The surface our binder covers is a patch on a bacterial hotdog fold thioesterase, where a strand and its adjoining loop lie beside the end of a helix. It offers hydrophobic side chains, exposed backbone and several acidic residues.

Here is the target: MVQTIGIEYTAIGDDYLTAIMPVDRRTKQPAGLLHGGASVALAETLGSVASYLCVDAQQYDCVGLEINASHLRAVREGTVRGTARPIKLGKRMHVWEIKISDDRQRLVCVSRLTVAVVPKNNHNT

And here is our starting minibinder, 81 residues long: MSEAERELREVERNYERIMRLMRIIEERFGVEFDPSMVKFYELAFRAYREKRSRFARQLLKNGVQELEDLRDELERERRRQ

Computed backbone of the complex, before any changes:
Amino acid sequence: MVQTIGIEYTAIGDDYLTAIMPVDRRTKQPAGLLHGGASVALAETLGSVASYLCVDAQQYDCVGLEINASHLRAVREGTVRGTARPIKLGKRMHVWEIKISDDRQRLVCVSRLTVAVVPKNNHNT
Amino acid sequence: MSEAERELREVERNYERIMRLMRIIEERFGVEFDPSMVKFYELAFRAYREKRSRFARQLLKNGVQELEDLRDELERERRRQ
């Protein structure tokens, strides 16, 4: 969870996770618009947390392998809302789709996160 | 008792344990938890009660273990000082 940029969870479902993030000085680029990197940070947070909710966290770690993002709309103010939904939940790999929208529900960013599911090093002695 | 009743009792117990562990850790070790973390556990409890959210149940289960591990780690560090 990243208090630093104001991410707040708003919904938790059977296989999805939703959060909001403010568009303010913490998340804006110099021209006064939501920074694409902040959108990516929201997307990675959502997908990574969702992956941990799909595994036995005592036995497995979830490690981000790759994220991509397409930035579709500028946002100057307000909040954005992101939802992570699964594309694939395999034993060794999860793929998430994250859609981020503005407060009029228009698509701002679409992202895909690939997560590796790896055994924890739990040793010992 | 039914499976639904067992799951609800598990979720209630785990939520109560999380809140107690957070308070104990704050008081004993001087840790200040991020308020967004508290809100996330509260959201999970509501999501389970309203719609039996699978992620919510798992979040609360994971949260108990994570806080127990944190308490144990802080206790070990305290004894080393």

The binder's second helix lies along the target's strand around Y9 and I12, while its third runs from the loop at G13 past L53. Every structure and outcome you will meet is a prediction, with no affinity measurement behind it. We compare each design with the working design, the best so far, and all mutations are in the binder.

## Design 1: K51Q, F55H, L59K

Together, K51Q, F55H and L59K leave the predicted hold on the target far looser than the working design's. Originally, K51 hydrogen-bonds to target Y16, F55 nestles between the target's loop and helix, and L59 rests against target L53. Now no reliable pose emerges. Making hydrophobic contacts polar is a plausible cause, but we cannot single out one mutation.

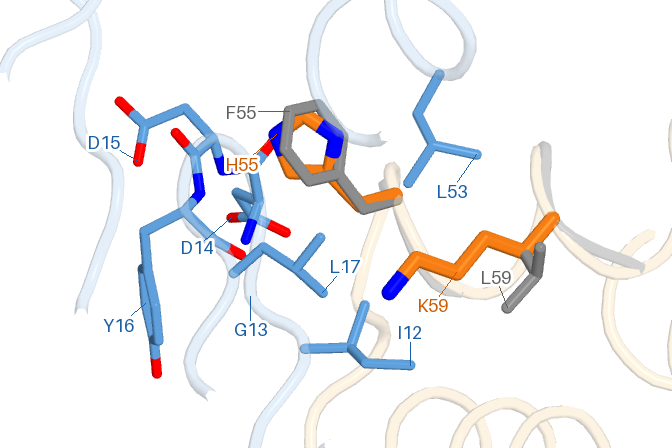
F55H and L59K, overlaid on the earlier pose near target I12 to L17 and L53, with old side chains gray, new ones orange and target residues blue. Dashes in these pictures mark polar contacts in a single prediction; the text counts only contacts that most of the models share.

## Design 2: R54K

What R54K does, basically, is leave predicted binding where it was. Either residue, at the start of the third helix, touches target D14 and hydrogen-bonds to it through the binder's backbone, which lysine supplies just as arginine does. We keep arginine.

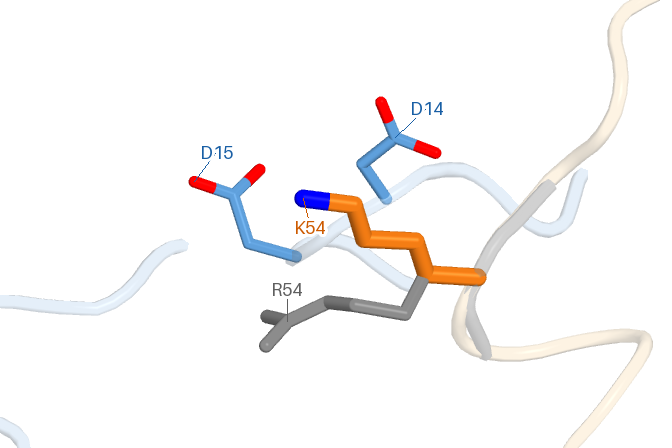
R54K beside target D14 and D15.

## Design 3: K39R

Here K39R renders the binder stickier toward the target in the model. Lysine, on the second helix, only grazes target E8, whereas arginine lies against it and forms a salt bridge. Its longer reach and broad charged tip probably suit that carboxylate. This becomes our working design.

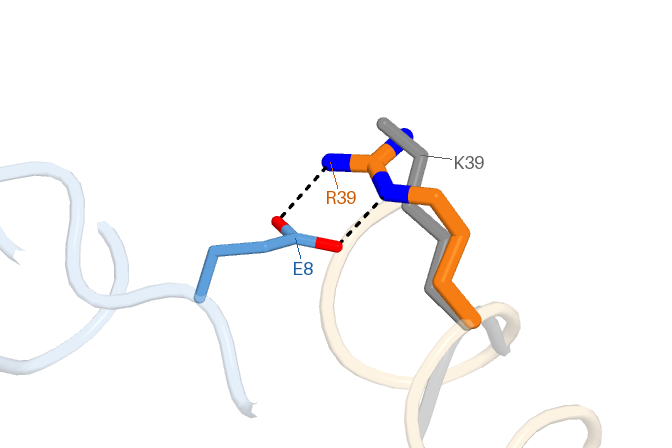
K39R next to target E8.

## Design 4: Q65S

Q65S leaves the computed grip much as it was. Glutamine and serine both touch the target's Q58 from the third helix, so this contact seems not to need a long side chain. Glutamine stays.

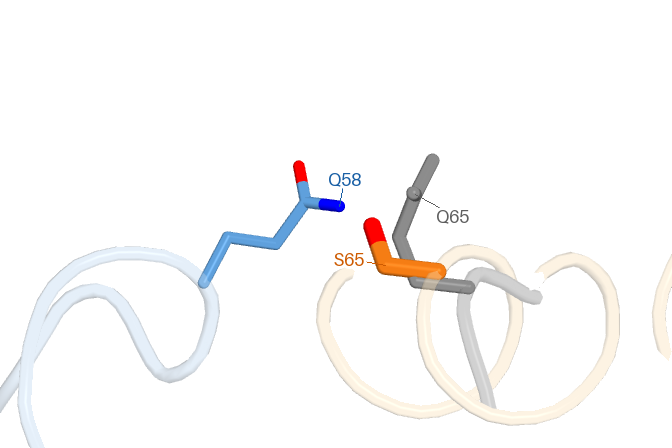
Q65S with target Q58.

## Design 5: P35G

The effect of P35G on predicted binding is essentially nil. Neither proline nor glycine makes lasting contact with the target from this spot in the second helix, and we retain proline.

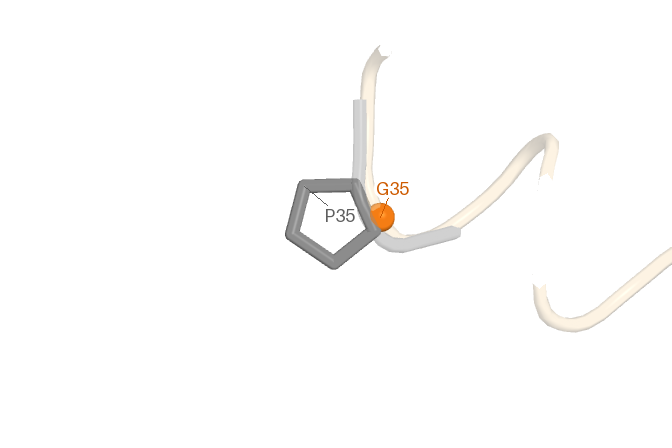
P35G, with no target residue near enough to draw.

## Design 6: D34F, F40I, A44G

With D34F, F40I and A44G, the modelled binder is far less sticky. Position 34 still touches target Q3, and position 44 still just brushes I12. But where F40 spans target Y9, I12, L17 and V49, isoleucine reaches only Y9. Binder R39 also stops resting on E8, though Q65 gains a hydrogen bond to target Q58. Losing the ring is my leading suspect, although it is not tested alone.

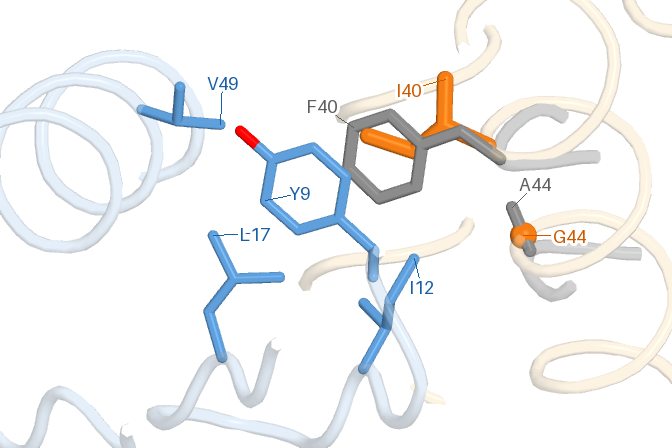
F40I and A44G among target Y9, I12, L17 and V49.

## Design 7: K51D, F55R, Q58F

K51D, F55R and Q58F leave the predicted hold much weaker. Aspartate gives up the hydrogen bond to target Y16, while F58 touches target L53 as glutamine does. Arginine at 55 bonds to the target's D14 backbone but loses the G13 bond and contact with D15, Y16, A50 and W96.

Binder S53 loses its backbone partners too, and new hydrogen bonds from binder N62 do not make up the difference. A charge probably suits the hydrophobic site at 55 poorly, though the other mutations may share the blame.

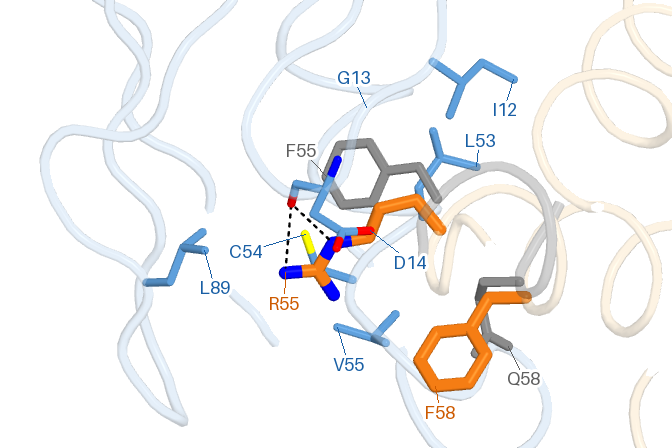
F55R and Q58F near target I12 to D14, L53 to V55, and L89.

## Design 8: F55Y

What F55Y does is cut predicted binding sharply, with just one added hydroxyl. Tyrosine keeps most of the ring's neighbours but loses target A50 and the backbone-to-backbone hydrogen bond with G13. Next door, binder S53 loses its bond to target I12, and R54 no longer leans on D14.

Binder Q58 and N62 gain bonds to the backbone of target V55, without rescuing the design. I infer that the pocket cannot take the hydroxyl without shifting the binder against the target's loop. Phenylalanine stays.

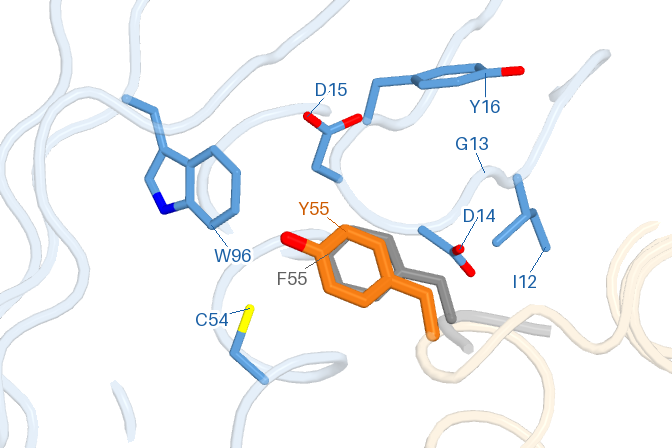
F55Y among target I12 to Y16, C54 and W96.

## Design 9: R54K

R54K, now on the design carrying R39, makes the binder no more or less sticky in the prediction. The backbone hydrogen bond and the contact with target D14 both persist, and we stay with arginine.

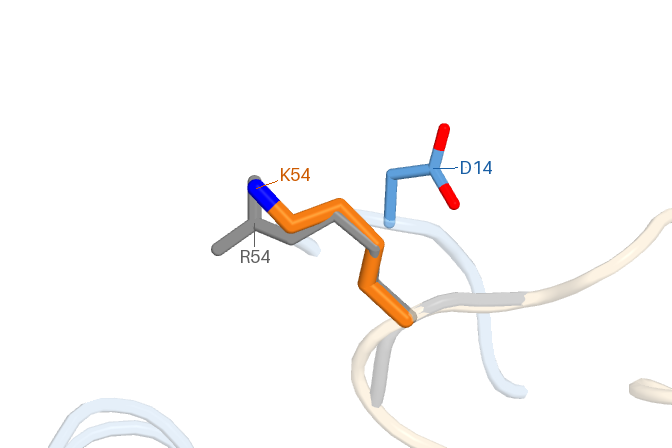
R54K alongside target D14.

## Design 10: S53N, A56W, Q65F

S53N, A56W and Q65F leave the expected grip far looser. In the working design, the binder's loop residue S53 hydrogen-bonds to the backbone of target I12 and G13, A56 skims those same residues, and Q65 touches target Q58. The mutant has no trustworthy pose. Larger side chains may crowd the close approach to G13, but that is an inference from a combined change.

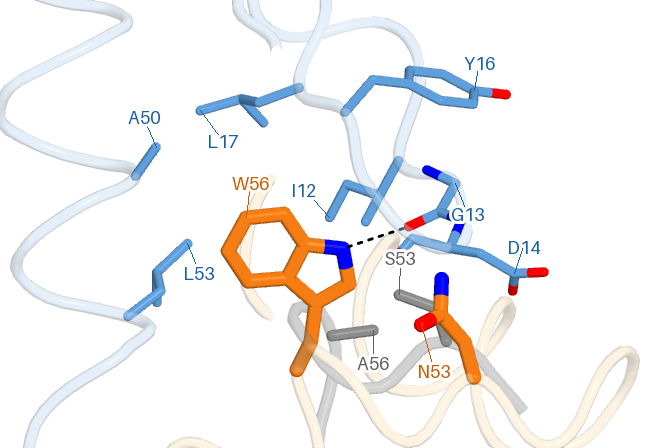
S53N and A56W near target I12 to D14, Y16, L17, A50 and L53.

## Design 11: D34P, R39V, Q65M

What D34P, R39V and Q65M do is greatly reduce predicted binding. Proline still meets target Q3, and methionine still meets target Q58, but short, uncharged valine abandons E8. Binder F40 also loses L17 and V49, while F55 loses W96 and gains G13. The missing salt bridge and the disturbed rings could both matter, and we cannot divide the cost among the mutations.

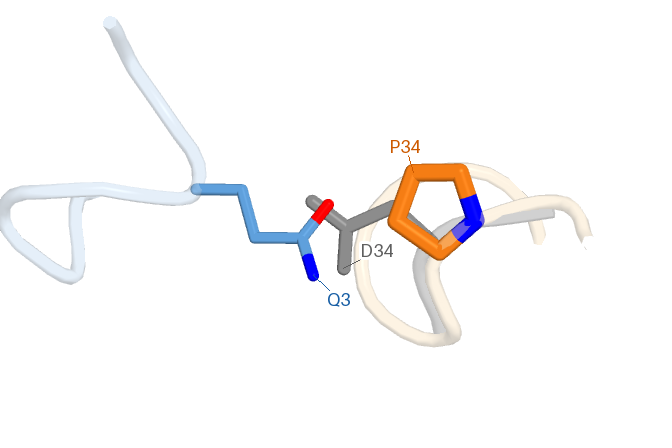
D34P beside target Q3.

## Design 12: N62I

N62I renders the modelled binder about as sticky as before. Asparagine, on the third helix, sits only lightly against target Y52, L53 and A57 in this comparison. Isoleucine settles onto them, and binder Q58 gains a hydrogen bond to the backbone of target V55. The contacts do not explain why this brings no benefit, and we keep asparagine.

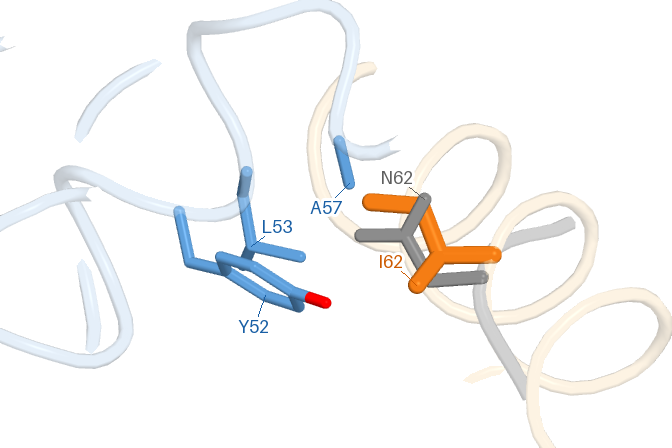
N62I against target Y52, L53 and A57.

## Design 13: Q58L

Q58L leaves the predicted hold about the same. Leucine lies against target L53 just as glutamine does, while target L17 trades its contact with binder F40 for one with F55. Extra hydrophobicity alone seems to buy nothing here, so we do not carry it forward.

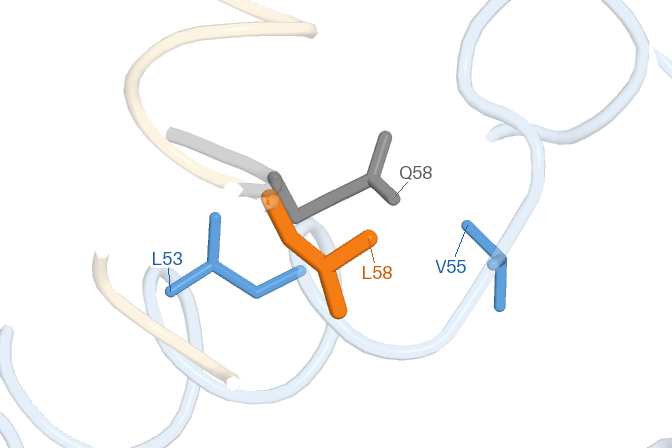
Q58L near target L53 and V55.

## Design 14: A44G, Q58R, E66D

What A44G, Q58R and E66D do, basically, is boost predicted binding. Glycine, like alanine, hardly meets target I12. Arginine keeps target L53 and extends to V55 and D56, bringing positive charge near an acidic residue. Aspartate at 66 touches and hydrogen-bonds to target Y52, where glutamate has no lasting contact.

Binder F55 also picks up I12, while N62 settles against Y52 and bonds to the backbone of target V55. The third helix appears better seated, though no mutation earns the credit alone. All three join R39 in the working design.

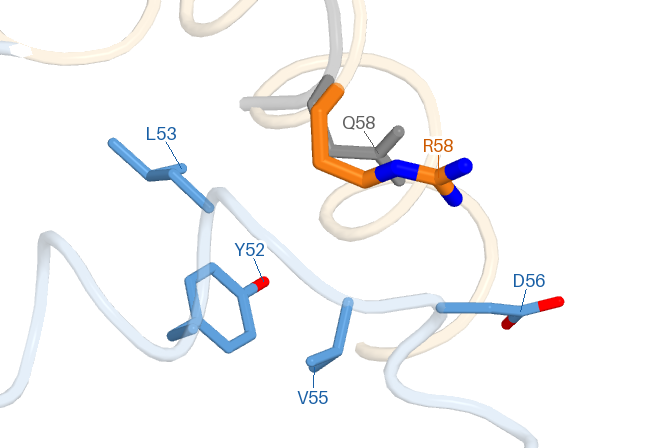
Q58R with target Y52, L53, V55 and D56.

## Design 15: R54K

In this new setting, R54K makes no real difference to predicted stickiness. Once again both residues touch target D14 and bond to it through their backbone. Either basic side chain seems to serve, and arginine remains.

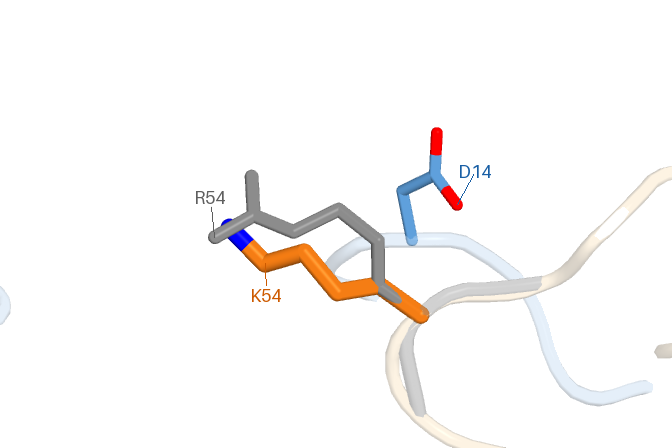
R54K next to target D14.

## Design 16: A47E

A47E leaves the computed hold essentially unchanged. Alanine, on the second helix, just grazes target I12, while glutamate lies along A11 and I12. Meanwhile binder R39 stops resting on E8, and F55 loses I12. Gains and losses may cancel, and we keep alanine.

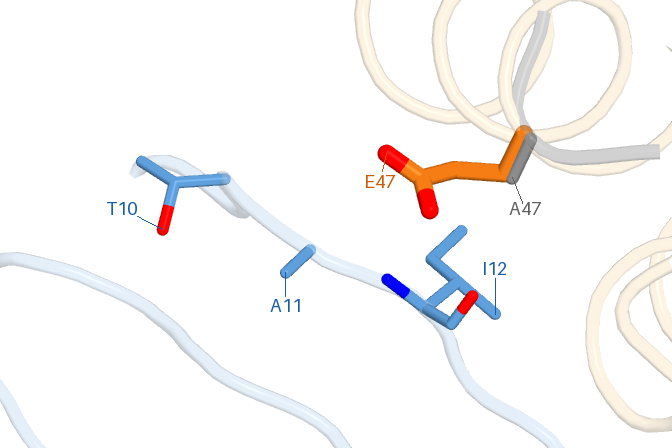
A47E along target T10, A11 and I12.

## Design 17: V11A, M22A, A47E

The combined effect of V11A, M22A and A47E is a steep drop in predicted binding. Positions 11 and 22, in the binder's first helix, have no lasting target contact before or after, and glutamate touches I12. Yet binder F55 loses its G13 hydrogen bond, R58 loses target D56, and N62 loses its bond to A57.

Since A47E alone is neutral, suspicion falls on the new alanines. Trimming those hydrophobic side chains may weaken the fold supporting the interface, though these contacts cannot establish that.

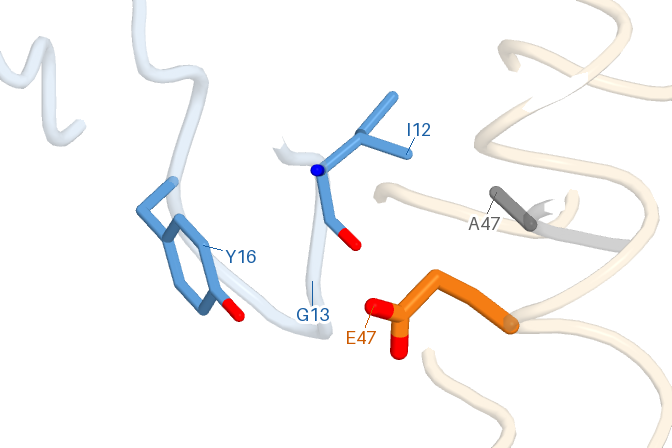
A47E near target I12, G13 and Y16.

## Design 18: F40P, A47L, Q65R

F40P, A47L and Q65R render the binder far less sticky in the model. Beforehand, F40 covers target Y9, I12, L17 and V49, A47 brushes I12, and Q65 touches target Q58. Afterward, there is no dependable pose to inspect. Proline removes the aromatic ring and may distort the second helix, but the other mutations could contribute.

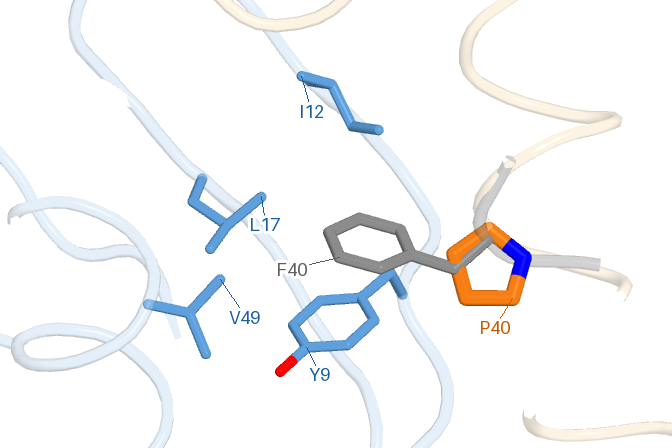
F40P with target Y9, I12, L17 and V49.

## What this target wants

The best design overall is design 14, carrying K39R, A44G, Q58R and E66D. It is predicted to bind far better than the start, with a confidently modelled interface.

Its sequence is: MSEAERELREVERNYERIMRLMRIIEERFGVEFDPSMVRFYELGFRAYREKRSRFARRLLKNGVQDLEDLRDELERERRRQ

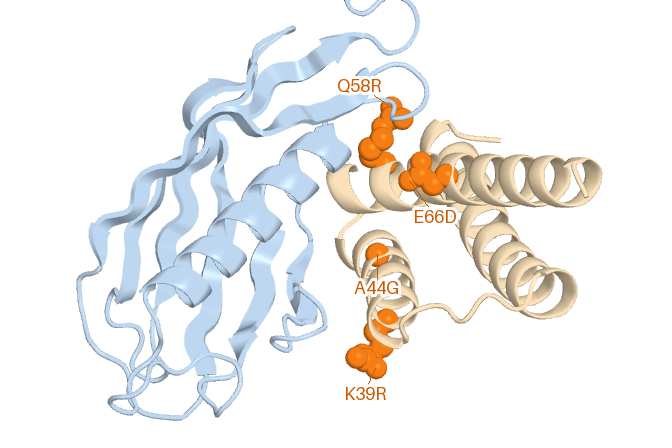
The final complex, with the target pale blue, the binder pale orange and side chains that differ from the start as orange spheres.

The predictions favor phenylalanine at binder position 55, tucked among target Y16, A50, L53, C54 and W96, with its backbone bonded to G13. With less direct evidence, they favor another at 40, covering Y9, I12, L17 and V49. Binder L43 and L59 add hydrophobic contacts, K51 bonds to target Y16, and small S53 and A56 sit close to the target's loop, though none is tested alone.

Around this centre, they favor arginine at 39 for target E8 and, as a package with G44, arginine at 58 near target D56 and aspartate at 66 for Y52. Binder positions 35, 47, 54, 62 and 65 tolerate the single substitutions tried.

Above all, the predictions argue against added polarity at 55, even one hydroxyl. More tentatively, they warn against losing the ring at 40 or the charge at 39, adding bulk at 53 and 56, and trimming hydrophobic residues in the binder's first helix.